Side-chain swaps in a minibinder against a muconolactone isomerase domain

The target was a bacterial muconolactone isomerase domain-containing protein.

Target sequence: MRMMVRFSFAGEEANDLIRSGEIAKVLQMIMEDLKPEAAYFYPEGGDRAGMMVVDMKESSQLAEIAEPFFMGLNATVEMTPVMTAEDLQKGMANMQRIVDKYG

Starting binder sequence: NIDVSKKADNLFALELARRSYNELLKMAEEADPDLYELELSVRVEKGSDGLLTIPVDIKIRRRKS

The two are predicted to dock like this:
Amino acid sequence: MRMMVRFSFAGEEANDLIRSGEIAKVLQMIMEDLKPEAAYFYPEGGDRAGMMVVDMKESSQLAEIAEPFFMGLNATVEMTPVMTAEDLQKGMANMQRIVDKYG
Amino acid sequence: NIDVSKKADNLFALELARRSYNELLKMAEEADPDLYELELSVRVEKGSDGLLTIPVDIKIRRRKS
């Protein structure tokens, strides 16, 4: 299942606990471990935030995906299942065929 | 046929939400409750055009020991 992983950590508290060079190193390690198909980073209010799109093959991978953000960034994590535009079009077209045939 | 297209769109939205919810619920059931605090959310939104949008997400916090 393709998951959008959104994370955030407080800018002021992060500044006290995490040096700039260490944040960049942690994000690089997360990128190398999770190999997301997309990653974006942005400010959100007083927080440093970002999102990664990862392939979660099993629901048991929650800790594997989330703990790098907890341990490395002291972040909060939100996961949302997502689809590409192509996946969305395929799913809608398949449902349309079912409705046309049986509906 | 607009009625058939809207029916298919809404059935797809419902099926996607059902699959997403079941997977996130499974994550919540397998997660260690001593380590994680989880909030599973589902919202059903209906536009003026009658089309459904059903956001499903999970928020995860590491419990402080």

All structures and binding outcomes described here were computed, and none came from an experiment.

The first variant combined F12R and S20N in the binder's helix. F12 lay among target M83, L88, G91, M92 and M95, and S20 rested on target P81. Predicted binding trailed that of the starting design, which remained the template, the best design so far. The variant could not be placed reliably. Arginine probably suited the nonpolar pocket poorly, although S20N may have contributed.

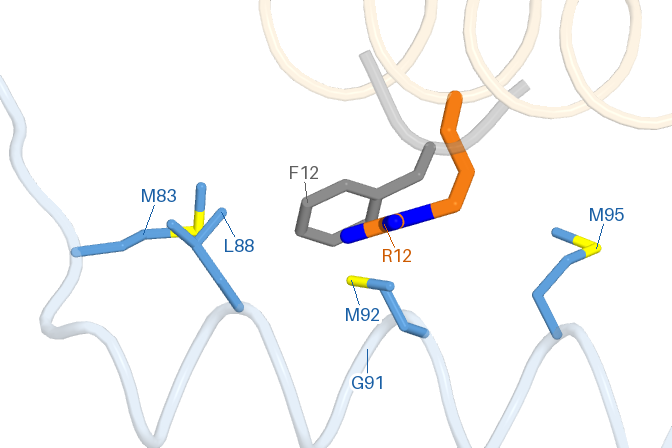
F12R beside target M83, L88, G91, M92 and M95, with the old side chain gray, the new one orange and target residues blue. Dashes in these pictures mark polar contacts in a single prediction; the text goes by what most predictions agree on, which may be fewer bonds.

V4A shortened a binder loop residue that grazed target Q96, V99 and D100. The variant was predicted to keep the template's affinity and was not adopted. Alanine still brushed target Q96 and V99, suggesting that valine had contributed little there.

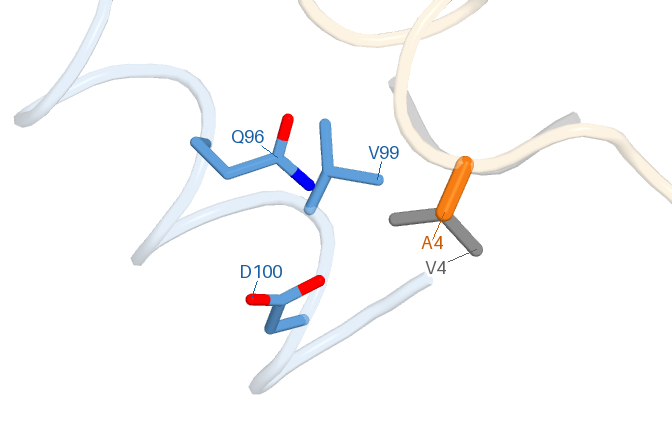
V4A near target Q96, V99 and D100.

F12E replaced the same pocket phenylalanine, while I58L changed a binder strand residue that touched target M79 and hydrogen-bonded to it, backbone to backbone. The predicted effect on binding was unfavorable, and no dependable pose emerged. The cost of burying a carboxylate among methionines and leucine was a plausible cause, though the swaps were not separated here.

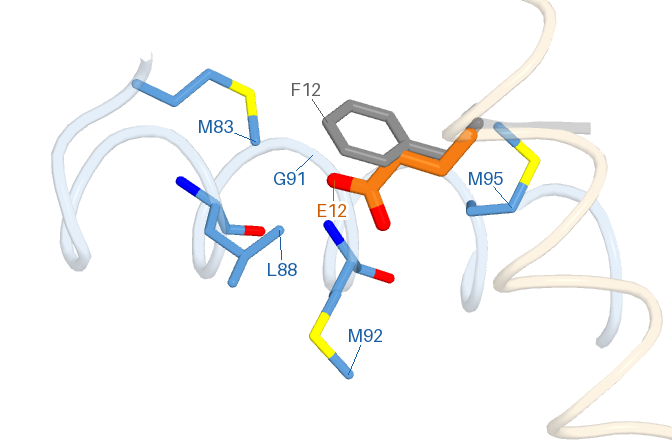
F12E beside target M83, L88, G91, M92 and M95.

V56S and I60N made the binder strand more polar. V56 only skimmed target T80 and P81, whereas I60 packed against target L62, F70, V77 and M79 and paired with the V77 backbone. Computed binding fell far behind that of the template, with no reliable pose. Asparagine likely covered this hydrophobic patch poorly, and losing two β-branched residues may also have destabilized the strand.

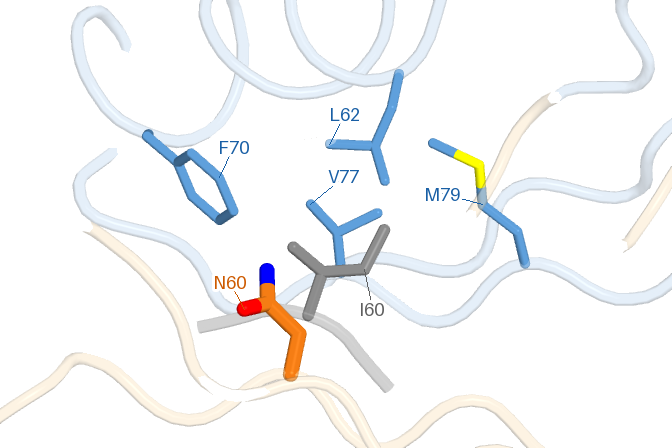
I60N, laid onto the template's pose, with target L62, F70, V77 and M79.

L24S was paired with Y36I. L24 contacted target P81, and Y36 lay against target L62, A63, E67 and F70, hydrogen-bonding to E67. The variant was predicted to lose much of its affinity, and its placement was uncertain. Both swaps reduced packing surface, and isoleucine lacks tyrosine's hydroxyl, so either could have been responsible.

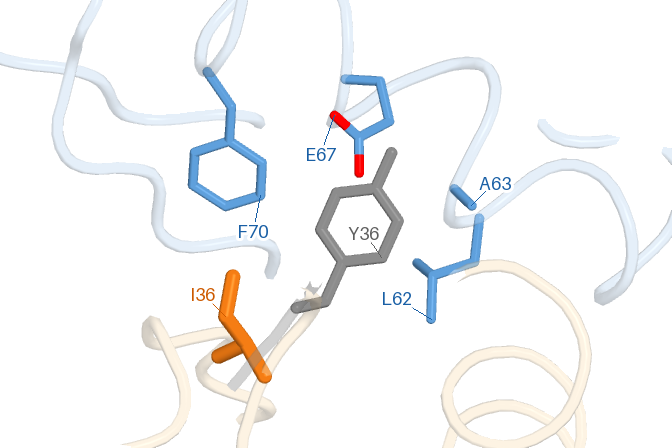
Y36I with target L62, A63, E67 and F70.

S20M alone enlarged the small helix residue that rested on target P81. The computed effect on binding was unfavorable. No trustworthy pose was available to explain it, but the space between binder helix and target may have been too tight for methionine.

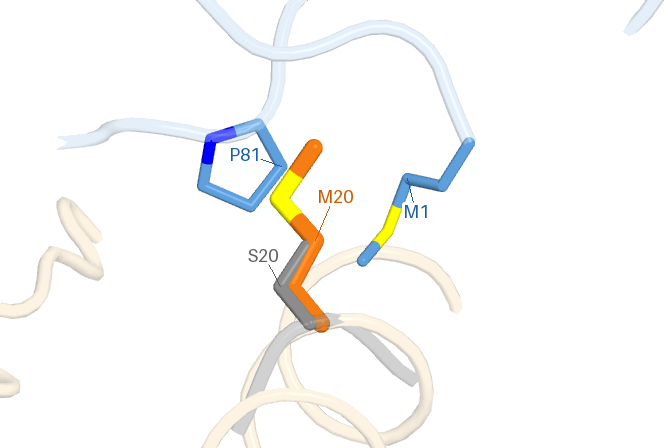
S20M near target M1 and P81.

L16F and D57I changed the binder's helix and strand together. L16 touched target M83, and D57 lay against the similarly charged target E78. Predicted binding far surpassed that of the template, and this variant replaced it. F16 spread across target P81, V82 and M83, while I57 kept the contact with target E78 without the charge. Binder V56 gained a backbone hydrogen bond to target T80, and binder M27 left target S59. Broader aromatic packing and relief of repulsion were both plausible contributors.

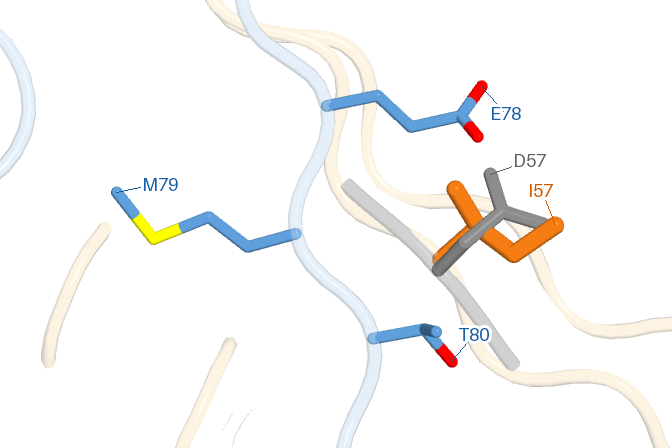
D57I beside target E78, M79 and T80.

F16S and E23R replaced the new phenylalanine on target P81, V82 and M83 and a glutamate that touched target M1 and M56 and hydrogen-bonded to the target S59 backbone. The variant was expected to lose affinity. S16 hardly reached target M83, R23 retained only target M1, and nearby packing shifted. Reduced coverage at either position could explain the decline.

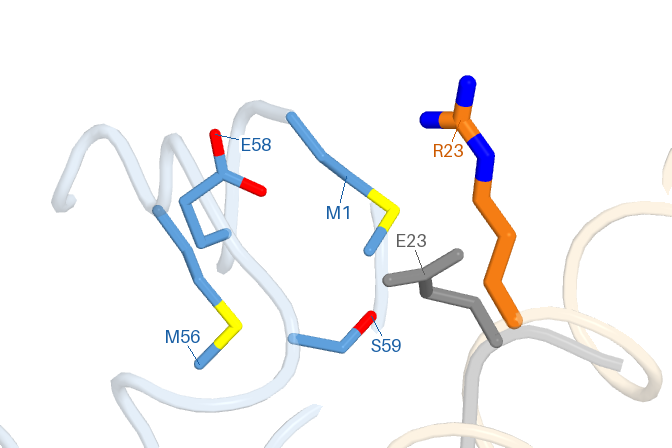
E23R with target M1, M56, E58 and S59.

L11E was combined with R62Y. L11 rested on target M95, while R62 lay against target E67 and F70 and formed a salt bridge with E67. The prediction for binding was unfavorable. E11 still touched target M95, but Y62 kept only target F70. The lost salt bridge, the new charge beside a methionine, or both probably accounted for this.

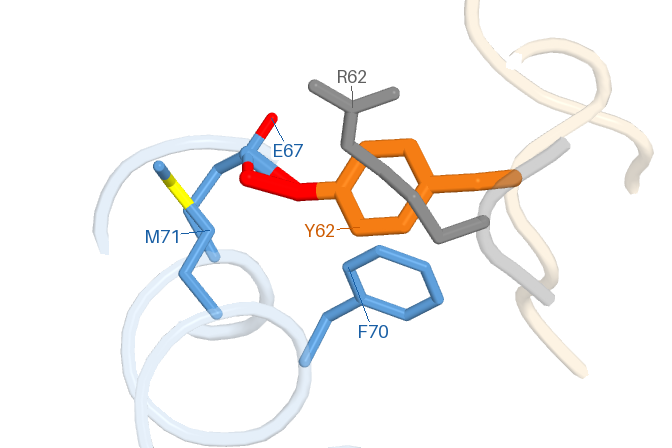
R62Y with target E67, F70 and M71.

K26R and A31L enlarged residues that only brushed target S59 and L62, respectively. Modelled binding trailed that of the template. R26 hydrogen-bonded to target S59, L31 met target L62 and A63, and binder L24 and M27 added contacts. However, binder F16 lost target V82, and binder E23 lost target M56 and its bond to the target S59 backbone. The added bulk may have shifted the helix at the expense of existing interactions.

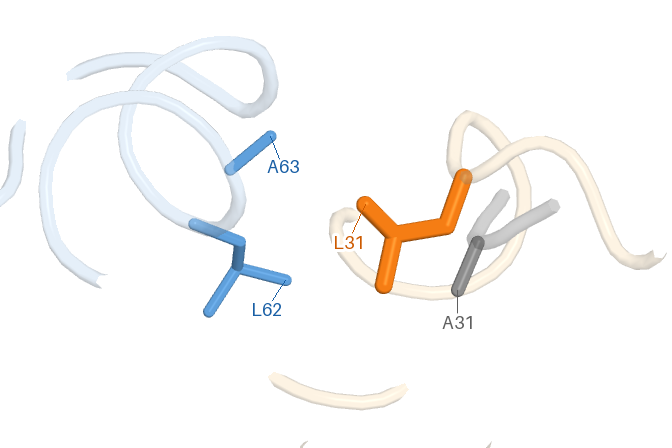
A31L beside target L62 and A63.

I58L was then made alone, at the isoleucine that packed against target M79 and paired with its backbone. The variant was predicted to gain affinity and became the template. L58 kept the backbone bond but not the packing. Farther away, binder V4 reached target M92 and binder S5 hydrogen-bonded to target Q96, while binder A8, M27 and Y36 lost some packing. Local contacts did not explain the gain, which may have reflected a reseating of the binder. The result also pointed to F12E as the liability in the earlier pairing, although the template had since changed.

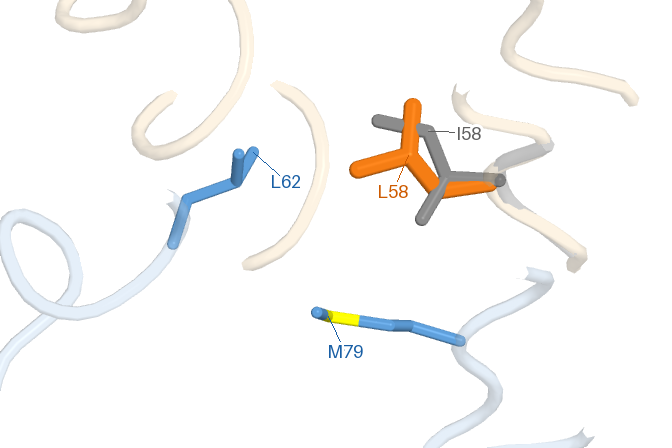
I58L with target L62 and M79.

E23K and I60R introduced positive charges. E23 now touched only target M1, and I60 still covered target L62, F70, V77 and M79. The predicted effect on binding was strongly unfavorable, and the binder found no well-defined position. As with I60N, a polar group on the hydrophobic patch was the likely problem, though neither swap at position 60 was made alone.

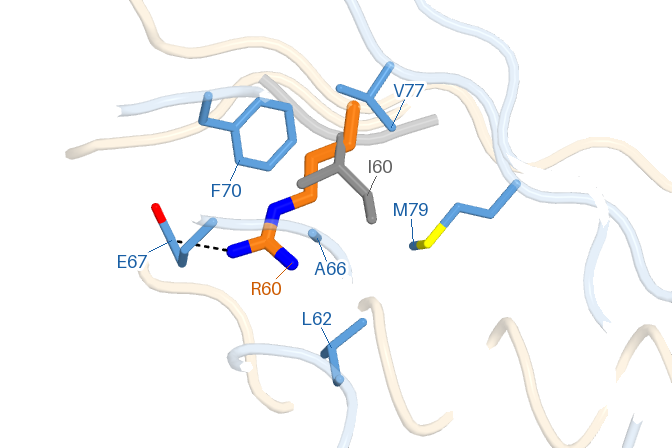
I60R among target L62, A66, E67, F70, V77 and M79.

K7E reversed the charge of a helix residue lying on target V99, and L58K altered the strand residue paired with target M79. Predicted binding fell far below that of the template, without a credible pose. Lysine may have been costly to bury beside the paired strands, but an effect of K7E could not be excluded.

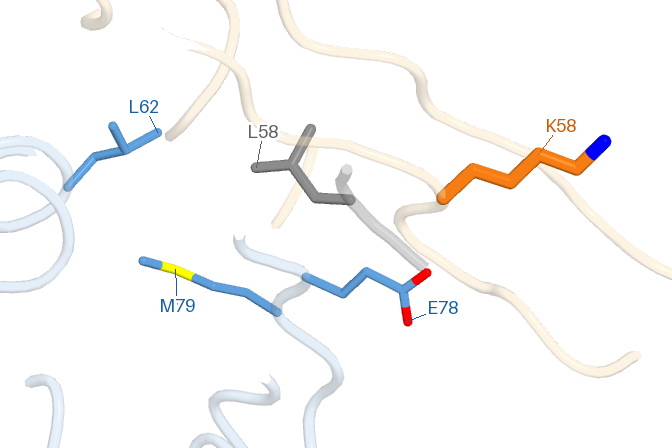
L58K, laid onto the template's pose, with target L62, E78 and M79.

V4I and E23V changed residues touching target M92 and M1, respectively. The variant was predicted to gain affinity and was carried forward as the template. Each new side chain kept its predecessor's partner, and the backbone hydrogen bond from binder V56 to target T80 reappeared. More hydrophobic side chains plausibly suited these methionines, although the credit could not be divided.

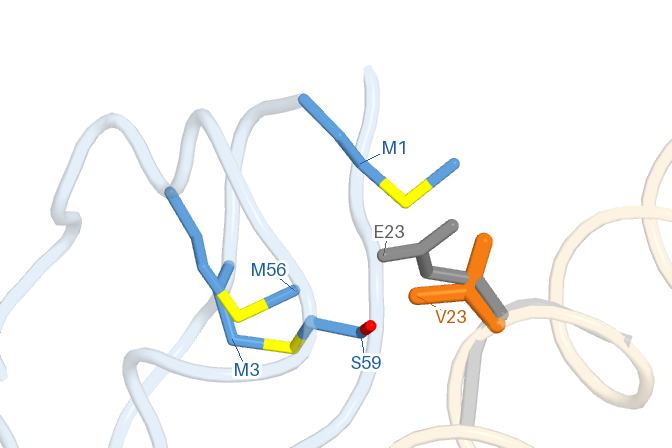
E23V with target M1, M3, M56 and S59.

E30D shortened a helix glutamate that hydrogen-bonded to target S59 and the backbone of target S60. Its computed effect on binding was unfavorable. D30 kept only the bond to target S59. Binder I4 and S5 also lost their hold on target M92 and Q96, though binder A8 regained target V99. Since the charge was unchanged, glutamate's reach appeared to matter.

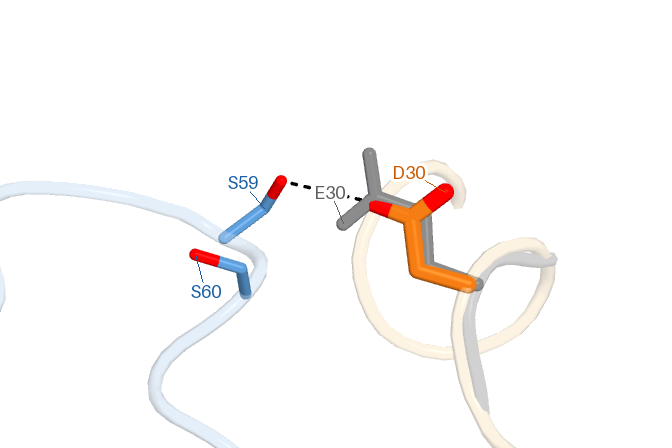
E30D beside target S59 and S60.

L11V and R62K replaced the leucine on target M95 and the arginine on target E67 and F70. Predicted binding was weaker than the template's. Both new residues kept those partners, including the salt bridge, so local contacts offered no explanation. Binder A8 again gained target V99 while I4 and S5 of the binder lost target M92 and Q96, suggesting a less favorable seating of the N-terminal loop.

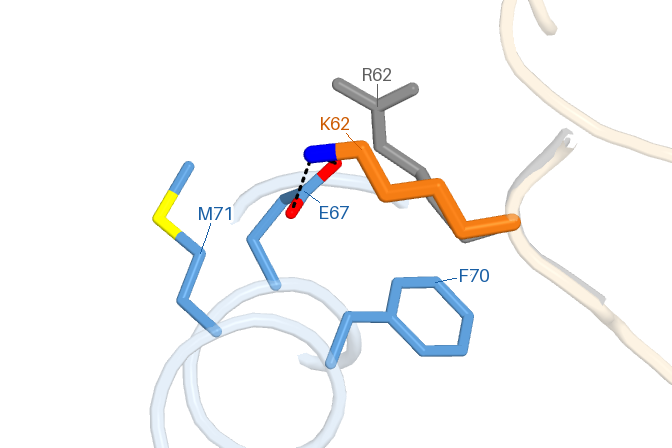
R62K with target E67, F70 and M71.

S65N changed the binder's C-terminal residue, which made no persistent contact with the target. Affinity was predicted to stay about the same, and the template was retained. Asparagine likewise found no partner, as might be expected away from the interface.

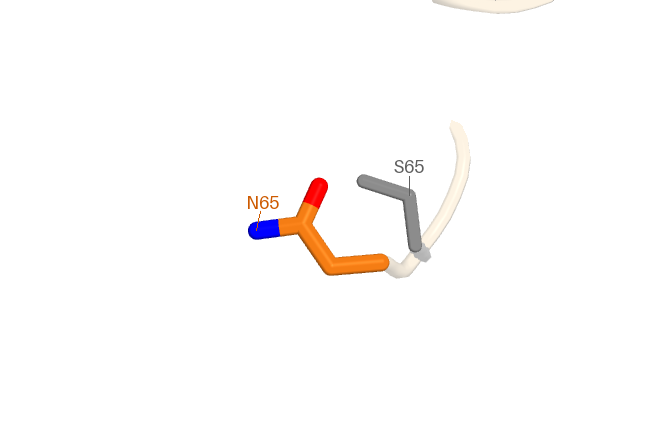
S65N, with no target residue close enough to be drawn.

I4Y and L58R replaced the loop residue on target M92 and the strand residue paired with target M79. The modelled effect on binding was strongly unfavorable, and no reliable pose was obtained. The parallel with L58K suggested that position 58 tolerated positive charge poorly, although the bulky tyrosine may also have interfered.

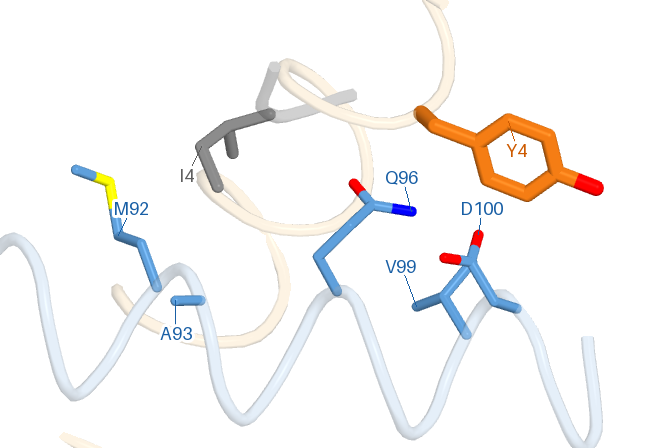
I4Y, laid onto the template's pose, with target M92, A93, Q96, V99 and D100.

M27I was combined with Y36L. M27 contacted target M56, S59 and L62, and Y36 lay on target A63, E67 and F70, hydrogen-bonding to E67. Predicted binding trailed the template's by a wide margin. I27 kept the same partners and binder D9 reached target M92, but L36 touched only target L62. Loss of the tyrosine ring and hydroxyl was the likelier cause, consistent with the Y36I variant, though a β-branched residue in the helix may have added to it.

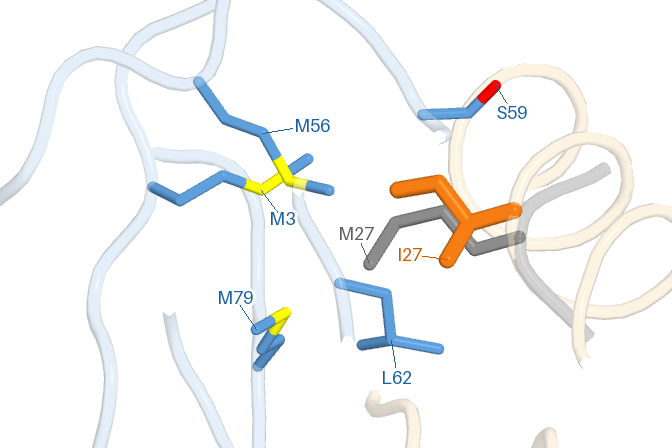
M27I with target M3, M56, S59, L62 and M79.

The best design overall carried V4I, L16F, E23V, D57I and I58L. Its interface was modelled with confidence, and its predicted binding far exceeded that of the starting design.

Final binder sequence: NIDISKKADNLFALEFARRSYNVLLKMAEEADPDLYELELSVRVEKGSDGLLTIPVILKIRRRKS

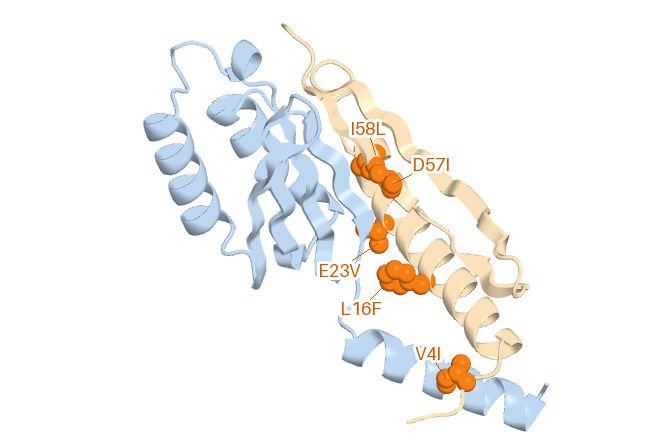
The final complex, with the target pale blue, the binder pale orange and side chains that differ from the start as orange spheres.

Taken together, the predictions favored a binder that paired a strand with the backbone of target V77 and M79 and laid a largely nonpolar helix face over the neighboring methionine-rich surface. On the helix, they favored phenylalanine at position 12 for the pocket between target M83 and M95, phenylalanine at 16 over target P81 to M83, and a small residue at 20. Nonpolar side chains accompanied these at binder positions 4, 11, 23, 24 and 27. On the strand, the preferred residues were an uncharged isoleucine at 57 beside target E78, leucine at 58, and isoleucine at 60 against target L62, F70, V77 and M79. The favored polar anchors were binder E30, reaching target S59 and S60, and binder Y36 and R62, both engaging target E67 and F70.

The predictions disfavored variants with charge at binder position 12, positive charge at 58, polar residues at 60, an acid facing target E78, aliphatic replacements for Y36, a shorter acid at 30, or extra bulk at 20 or at 26 and 31 together. Most of these preferences were inferred from paired swaps, and those at positions 20, 30 and 58 had the most direct support.